A glutamine on one of the target's helices, touched by three binder residues at once, marks a site that also takes in a neighbouring strand and loops. The target is a putative thioesterase domain protein from Xanthomonas, and the binder is a nanobody. All structures and outcomes here are computed, and none has been checked by experiment.

Target sequence: MMPAFAVFQSLPMTSSCTLASALQSLQQQFIAMPPVLAMGIAVDGLHDGALRLRAPLQANVNDKANAFGGSLASLMTLASWGWLTLQLQLAGHHADVYVADSQLCYVAPVYEDLVANAEPSELGGWEAFLATFRQRGKARIGMRAQIALGSGAAAATLSGRFVAFPKR

Starting binder: QVQLVETGGGLVQPGGSLRLSCTASGFTFSTNHMTWYRQAPGKQRELVAVIAPVNGVTNYTDSVRGRFTISRDNTKNMVYLQMNSLKPEDTAVYYCNVLVLNSWGQGTQVTVSS

Backbone model:
């Protein structure tokens, strides 16, 4: 039997690896994490290769009626984590993803619903990461994220390193 | 400014079905998680079901999983709860909400009794 038939019968991986199904899986993971659900974090999708997450300001206010800095950091971290988790899933891998380190800059207060975009820091970073992951069973990638305002300005930025290990 | 109006409650026998509806306004419906909560007499309000905005992923409290179905219609700003195989312990006032708001409608009473 041809390889396509074997994939159909024993491993529906190609059908389960669609972008739509991978985004649904990511949203399910977020609903299953109590603090992430409490922040109201929703997966918006991929936009120009970046993962976009949203969260309501009302669930993430500080004592000054603008966004809690911890929520901004968490949203950017999860957008970066989510980007890597999504891409690994699309490439047919089930992996545990962790943040290794990050640096945050807070530029302006946020008085609107939160929007974070995340992508690899460097061109070719995903390709290099995936090659190393397949060869060595773990890999590290630099990610950048920002909190985007409706004006187009960034209210906060994250630069961080993320690591992945295969699930057992 | 947020308005939440629940309808569809009533008296039903054990094993019966009801469909609750919620009209929601005063916020961006299409980008927010929507929820159903319930409050039985003498108990705290509990989360029953949640539905994500963009991809419609759902989750349920264990006691209703497989019997209740949450759904949404972003074009009408409505959320629904289909309740099947109802049991006396499902008796409660049911409330819809945006997941993270502390703003409540009047709710709709569901009573399951023979």
């Amino acid at each position: 039997m041809m390889p396509a038939f074997a994939v159909f019968q024993s491993l529906p991986m190609t059908s389960s690896c669609t972008l739509a199904s991978a985004l649904q899986s990511l949203q399910q993971q977020f609903i299953a994490m109590p603090p992430v659900l409490a922040m109201g974090i929703a997966v918006d999708g991929l936009h120009d290769g970046a993962l976009r997450l949203r969260a309501p300001l009302q669930a993430n206010v500080n004592d000054k009626a603008n966004a809690f800095g911890g929520s901004l950091a968490s949203l950017m971290t999860l957008a970066s984590w989510g980007w890597l988790t999504l891409q690994l899933q699309l490439a047919g891998h089930h992996a545990d993803v962790y943040v290794a380190d990050s640096q945050l800059c807070y530029v302006a207060p946020v008085y609107e619903d939160l929007v974070a975009n995340a992508e690899p820091s460097e061109l070719g970073g995903w390709e290099a990461f995936l090659a190393t992951f397949r060869q060595r069973g773990k890999a590290r990638i630099g990610m950048r994220a920002q909190i985007a305002l409706g004006s187009g300005a960034a209210a906060a930025t994250l630069s961080g390193r993320f690591v992945a290990f295969p699930k057992r | 400014q947020v308005q939440l109006v629940e309808t569809g409650g009533g008296l039903v026998q054990p094993g019966g079905s009801l469909r609750l509806s919620c009209t929601a306004s005063g916020f961006t419906f299409s980008t927010n998680h929507m929820t159903w909560y319930r409050q039985a007499p003498g108990k705290q309000r509990e989360l029953v079901a949640v539905i994500a905005p963009v991809n419609g992923v759902t989750n349920y409290t264990d006691s209703v999983r497989g019997r209740f179905t949450i759904s949404r219609d972003n074009t009408k700003n409505m959320v629904y709860l289909q309740m099947n195989s109802l049991k006396p312990e499902d008796t409660a006032v049911y409330y819809c909400n945006v997941l993270v708001l502390n703003s409540w409608g009047q709710g709709t009473q569901v009573t399951v009794s023979s």

Numbering is sequential along each chain rather than by an antibody scheme. The glutamine is target Q27, met by A52, N55 and V57 of the binder's CDR2. Binder H33 in CDR1 lies against target G40 and A42, while CDR3 reaches target L37, Q58 and A59. Each candidate is compared with the parent sequence, the best design up to that point.

## Candidate 1: N55D

Following N55D, the target is predicted to be bound far worse than by the parent sequence. Binder N55 hydrogen-bonds to the backbone of target L23 and rests against Q24 and Q27, whereas the variant has no reliable pose. Aspartate keeps the shape but adds charge and cannot donate a hydrogen bond, either of which may matter.

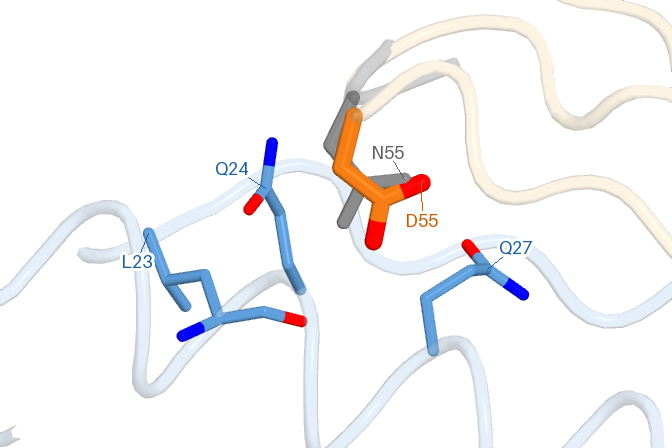
N55D overlaid on the parent's pose near target L23, Q24 and Q27, with the old side chain gray, the new one orange and target residues blue. These views use one predicted model apiece and draw its polar contacts as dashes; a bond that most other predictions lack is treated as absent in the text.

## Candidate 2: S30D, N55S, L99N

In the S30D, N55S, L99N variant, the binder's predicted hold is weaker, and its placement is uncertain. In the parent, binder S30 has no steady contact, N55 meets the helix, and L99 lies against target L37. Shortening N55 or making L99 polar could each cost contact, but their effects cannot be separated.

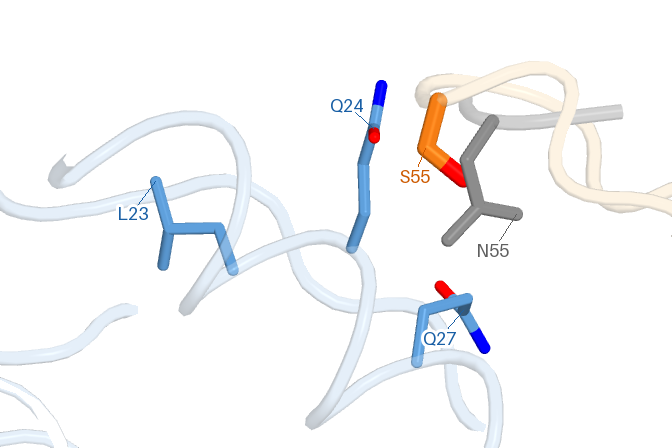
N55S beside target L23, Q24 and Q27.

## Candidate 3: N55R

The predicted effect of N55R on binding is a large reduction. No dependable pose replaces the asparagine's contacts with target L23, Q24 and Q27. A long, charged arginine probably fits poorly so close to the helix.

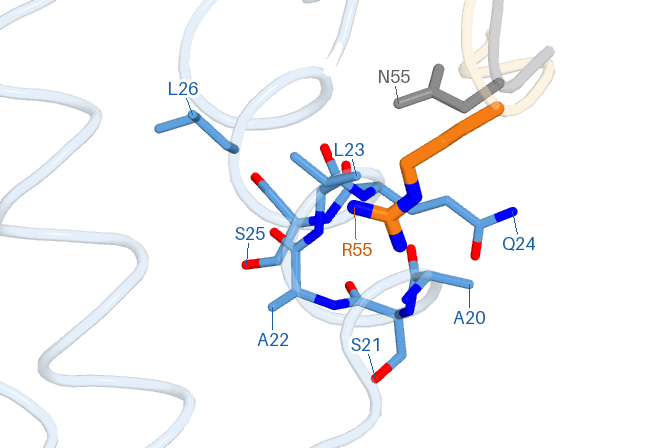
N55R overlaid on the parent's pose, with target residues A20 through L26.

## Candidate 4: N55K

Following N55K, binding is expected to be much poorer, and the model again fails to settle on a pose. Lysine can donate hydrogen bonds, so that ability alone seems insufficient. With both charges disfavored, binder position 55 appears to suit a compact, neutral side chain.

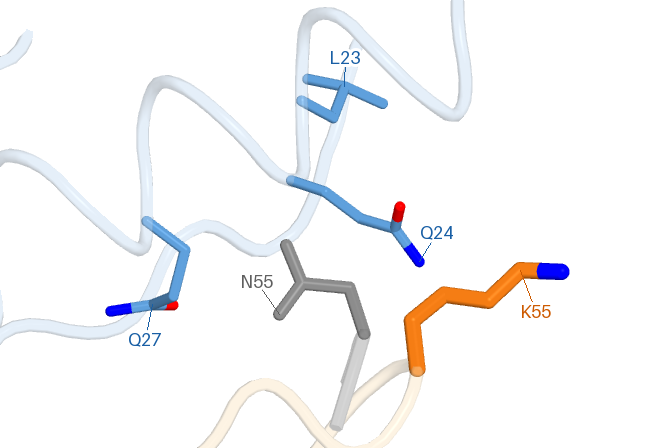
N55K overlaid on the parent's pose near target L23, Q24 and Q27.

## Candidate 5: L101I

In the L101I variant, the modelled hold is essentially unchanged. Both isomers rest against target Q58, suggesting that this CDR3 contact is indifferent to branching. The swap is not carried forward.

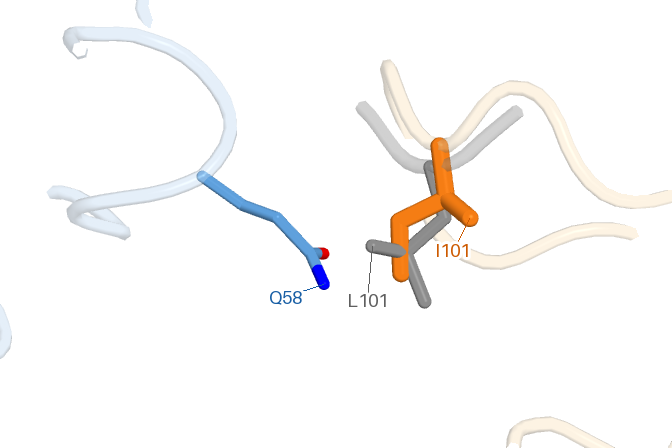
L101I beside target Q58.

## Candidate 6: V54F, N59D, L101A

The predicted effect of V54F, N59D and L101A together is a large improvement. Binder V54 only grazes target V43 and D44, whereas F54 lies against A42, V43, D44 and R54. Binder D59 retains the contact with target I31, and A101 nearly withdraws from Q58.

Elsewhere, binder H33 trades its contact with target A42 for a hydrogen bond to the I41 backbone. Binder N55 loses its bond to target L23, and its own backbone now bonds to Q24. The ring's broad coverage of the strand surface plausibly contributes, although no swap is isolated here. All three enter the parent sequence.

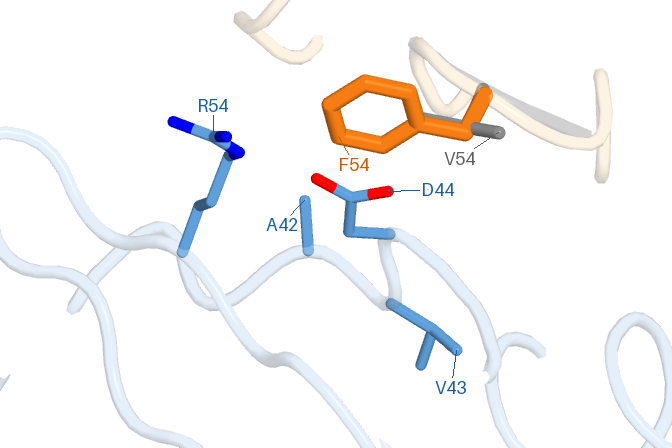
V54F beside target A42, V43, D44 and R54.

## Candidate 7: P53Y, N55K, V57I

Following P53Y, N55K and V57I, the target is predicted to be bound far less well, with no trustworthy pose. In the parent, binder P53 contacts target A42, while N55 and V57 engage the helix. N55K was damaging alone and may suffice to explain the loss, leaving the other swaps unresolved.

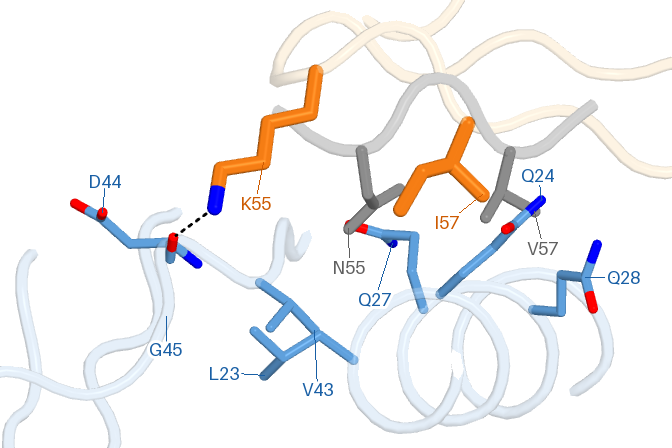
V57I and N55K near target L23, Q24, Q27, Q28 and V43 through G45.

## Candidate 8: V50I

In the V50I variant, the computed hold is stronger. Binder V50 in CDR2 only brushes target I31, while isoleucine lightly reaches both I31 and L37. Binder N55 also gains a hydrogen bond to target Q27. The extra carbon may fit this hydrophobic patch better or subtly reseat the loop. V50I joins the parent sequence.

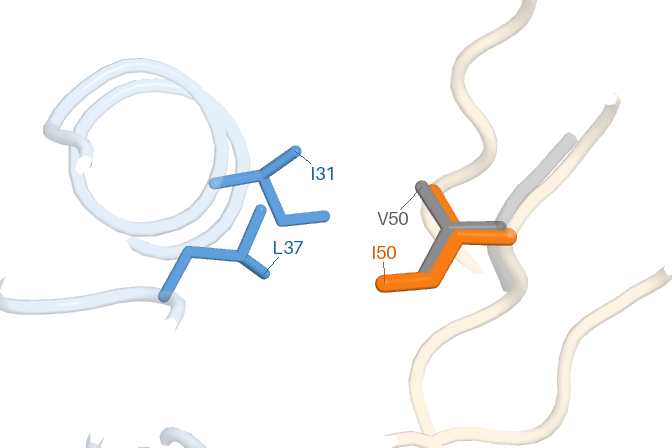
V50I beside target I31 and L37.

## Candidate 9: N32H, H33K, D59S

The expected effect of N32H, H33K and D59S is a large reduction in binding, and the pose becomes uncertain. Binder N32 and D59 make only marginal contacts in the parent, but H33 lies against target I31 and G40 and bonds to the I41 backbone. Replacing its ring with a flexible, charged chain is the likeliest cause, though this is not tested alone.

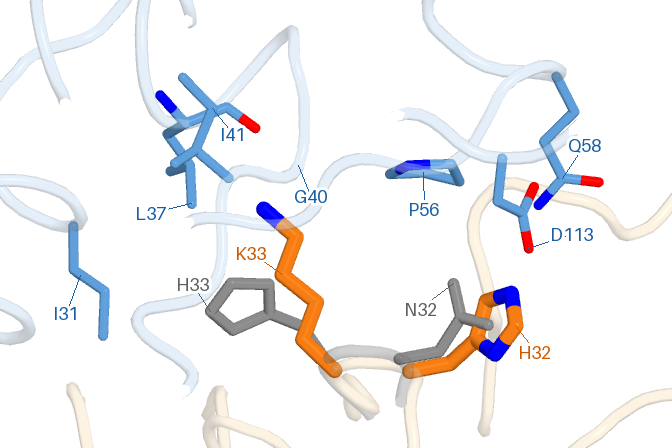
H33K and N32H overlaid on the parent's pose near target I31, L37, G40, I41 and P56.

## Candidate 10: F54A

Following F54A, predicted binding is far worse than with the parent sequence. Removing the ring that covers target A42, V43, D44 and R54 leaves no reliable pose. This single swap shows that the modelled interface depends on F54, probably because a methyl group cannot span that surface.

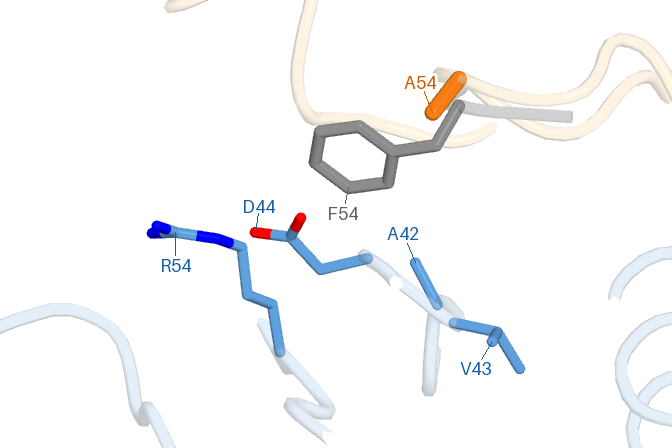
F54A overlaid on the parent's pose near target A42, V43, D44 and R54.

## Candidate 11: F54R, N55Q, V57K

In the F54R, N55Q, V57K variant, the predicted hold is much weaker, and the binder cannot be placed with confidence. The swaps remove the ring, add charge against the helix and lengthen N55, which in the parent bonds to target Q24, Q27 and the V43 backbone. Any of these could be responsible.

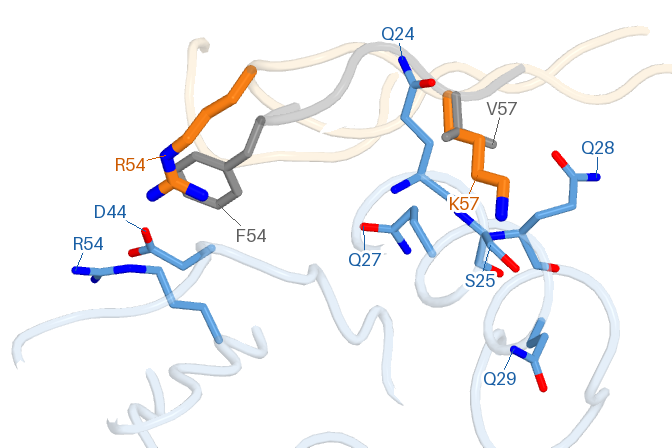
F54R and V57K overlaid on the parent's pose near target Q24, Q27, Q28, D44 and R54.

## Candidate 12: P53V, D59N, L99Y

The computed effect of P53V, D59N and L99Y on binding is a large reduction. The pose shifts, and binder Y99 extends from target L37 to A38 and G40, bonding to the L37 and A38 backbones. Binder N59 moves to target F5, while V53 keeps little of the proline's contact with A42.

Binder H33 exchanges target I31 for A42, and N55 loses its bonds to Q27 and V43. The gains in CDR3 apparently do not offset the disturbance of CDR2.

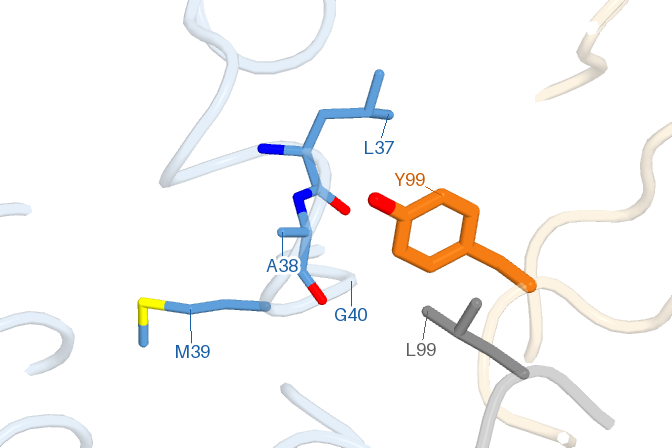
L99Y beside target L37, A38, M39 and G40.

## Candidate 13: V57E

Following V57E, the target is expected to be bound far worse, and no credible pose emerges. Binder V57 sits against target Q24, Q27 and Q28. Despite their polar tips, these glutamines seem to favor a compact nonpolar partner over a carboxylate that must shed water.

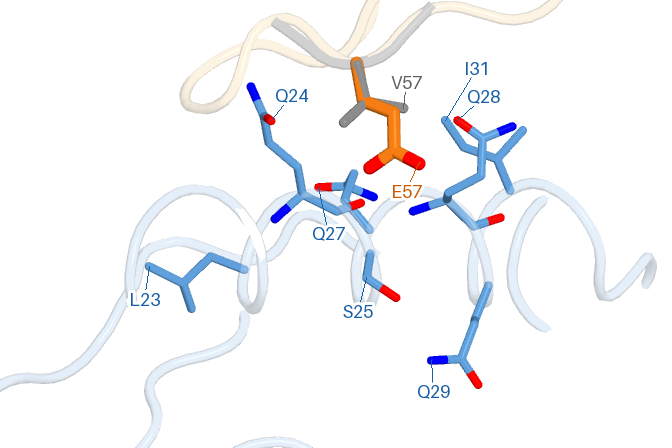
V57E overlaid on the parent's pose near target Q24, Q27, Q28 and I31.

## Candidate 14: N55S, T58V, V98T

In the N55S, T58V, V98T variant, the modelled hold is far weaker, with no settled pose. In the parent, binder T58 and V98 merely skim target Q28 and Q58, respectively. Serine may be too short to link Q27 and V43 as N55 does, but it is never tested alone.

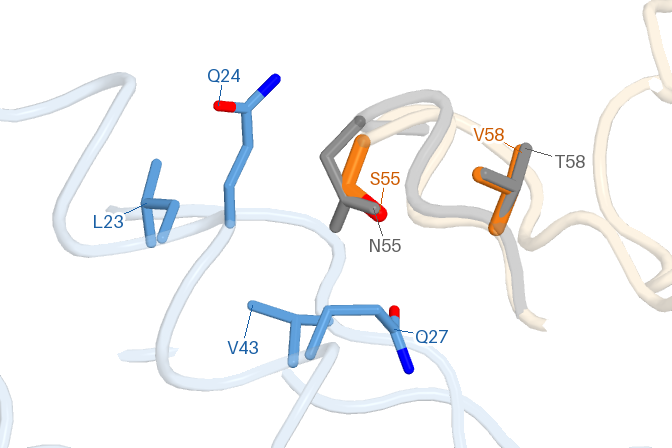
N55S and T58V overlaid on the parent's pose near target L23, Q24, Q27 and V43.

## Candidate 15: F54R

The predicted effect of F54R alone is a large reduction in binding, with no dependable pose. Arginine might pair with target D44, but it would also approach the positive charge of target R54. Taken with the alanine and valine results, this suggests that the strand surface favors a broad, uncharged face.

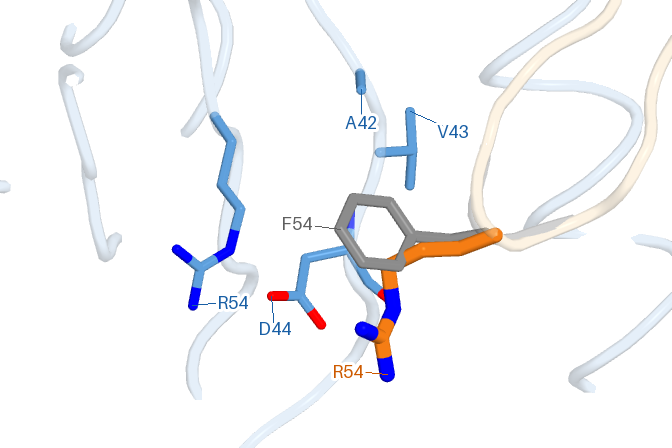
F54R overlaid on the parent's pose near target A42, V43, D44 and R54.

## Candidate 16: N55R, V57P, L99M

Following N55R, V57P and L99M, predicted binding is far poorer, and the placement is unreliable. The swaps alter the binder's contacts with the glutamine-rich helix and with target L37. N55R was already harmful alone, so little can be concluded about proline or methionine.

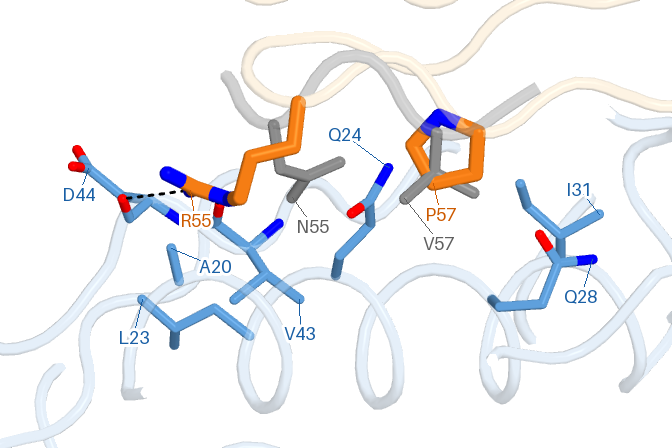
N55R and V57P near target L23, Q24, Q28, I31, V43 and D44.

## Final design and target preferences

The best design is candidate 8, carrying V50I, V54F, N59D and L101A. It has a confidently modelled interface and is predicted to bind far better than the starting nanobody.

Final binder: QVQLVETGGGLVQPGGSLRLSCTASGFTFSTNHMTWYRQAPGKQRELVAIIAPFNGVTDYTDSVRGRFTISRDNTKNMVYLQMNSLKPEDTAVYYCNVLVANSWGQGTQVTVSS

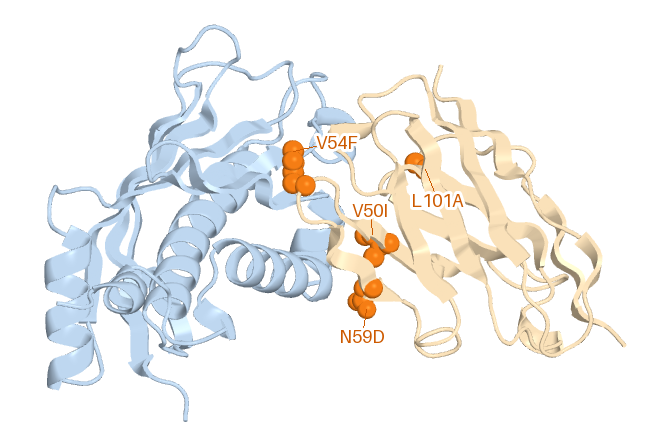
The final complex, with the target pale blue, the binder pale orange and side chains that differ from the start as orange spheres.

The predictions favor an interface carried by CDR2. Binder position 54 suits an aromatic ring across target A42, V43, D44 and R54. Position 55 suits asparagine, bonding to both helix and strand, and position 57 a compact nonpolar residue against the glutamines. At position 50, isoleucine is preferred to valine near target I31 and L37.

Binder H33, P53 and L99 supply supporting contacts, though none is varied alone, and the V100 backbone bonds to target Q58. Position 101 appears more permissive. The changes to avoid, according to the predictions, are shrinking F54 and placing charge at binder positions 54, 55 or 57.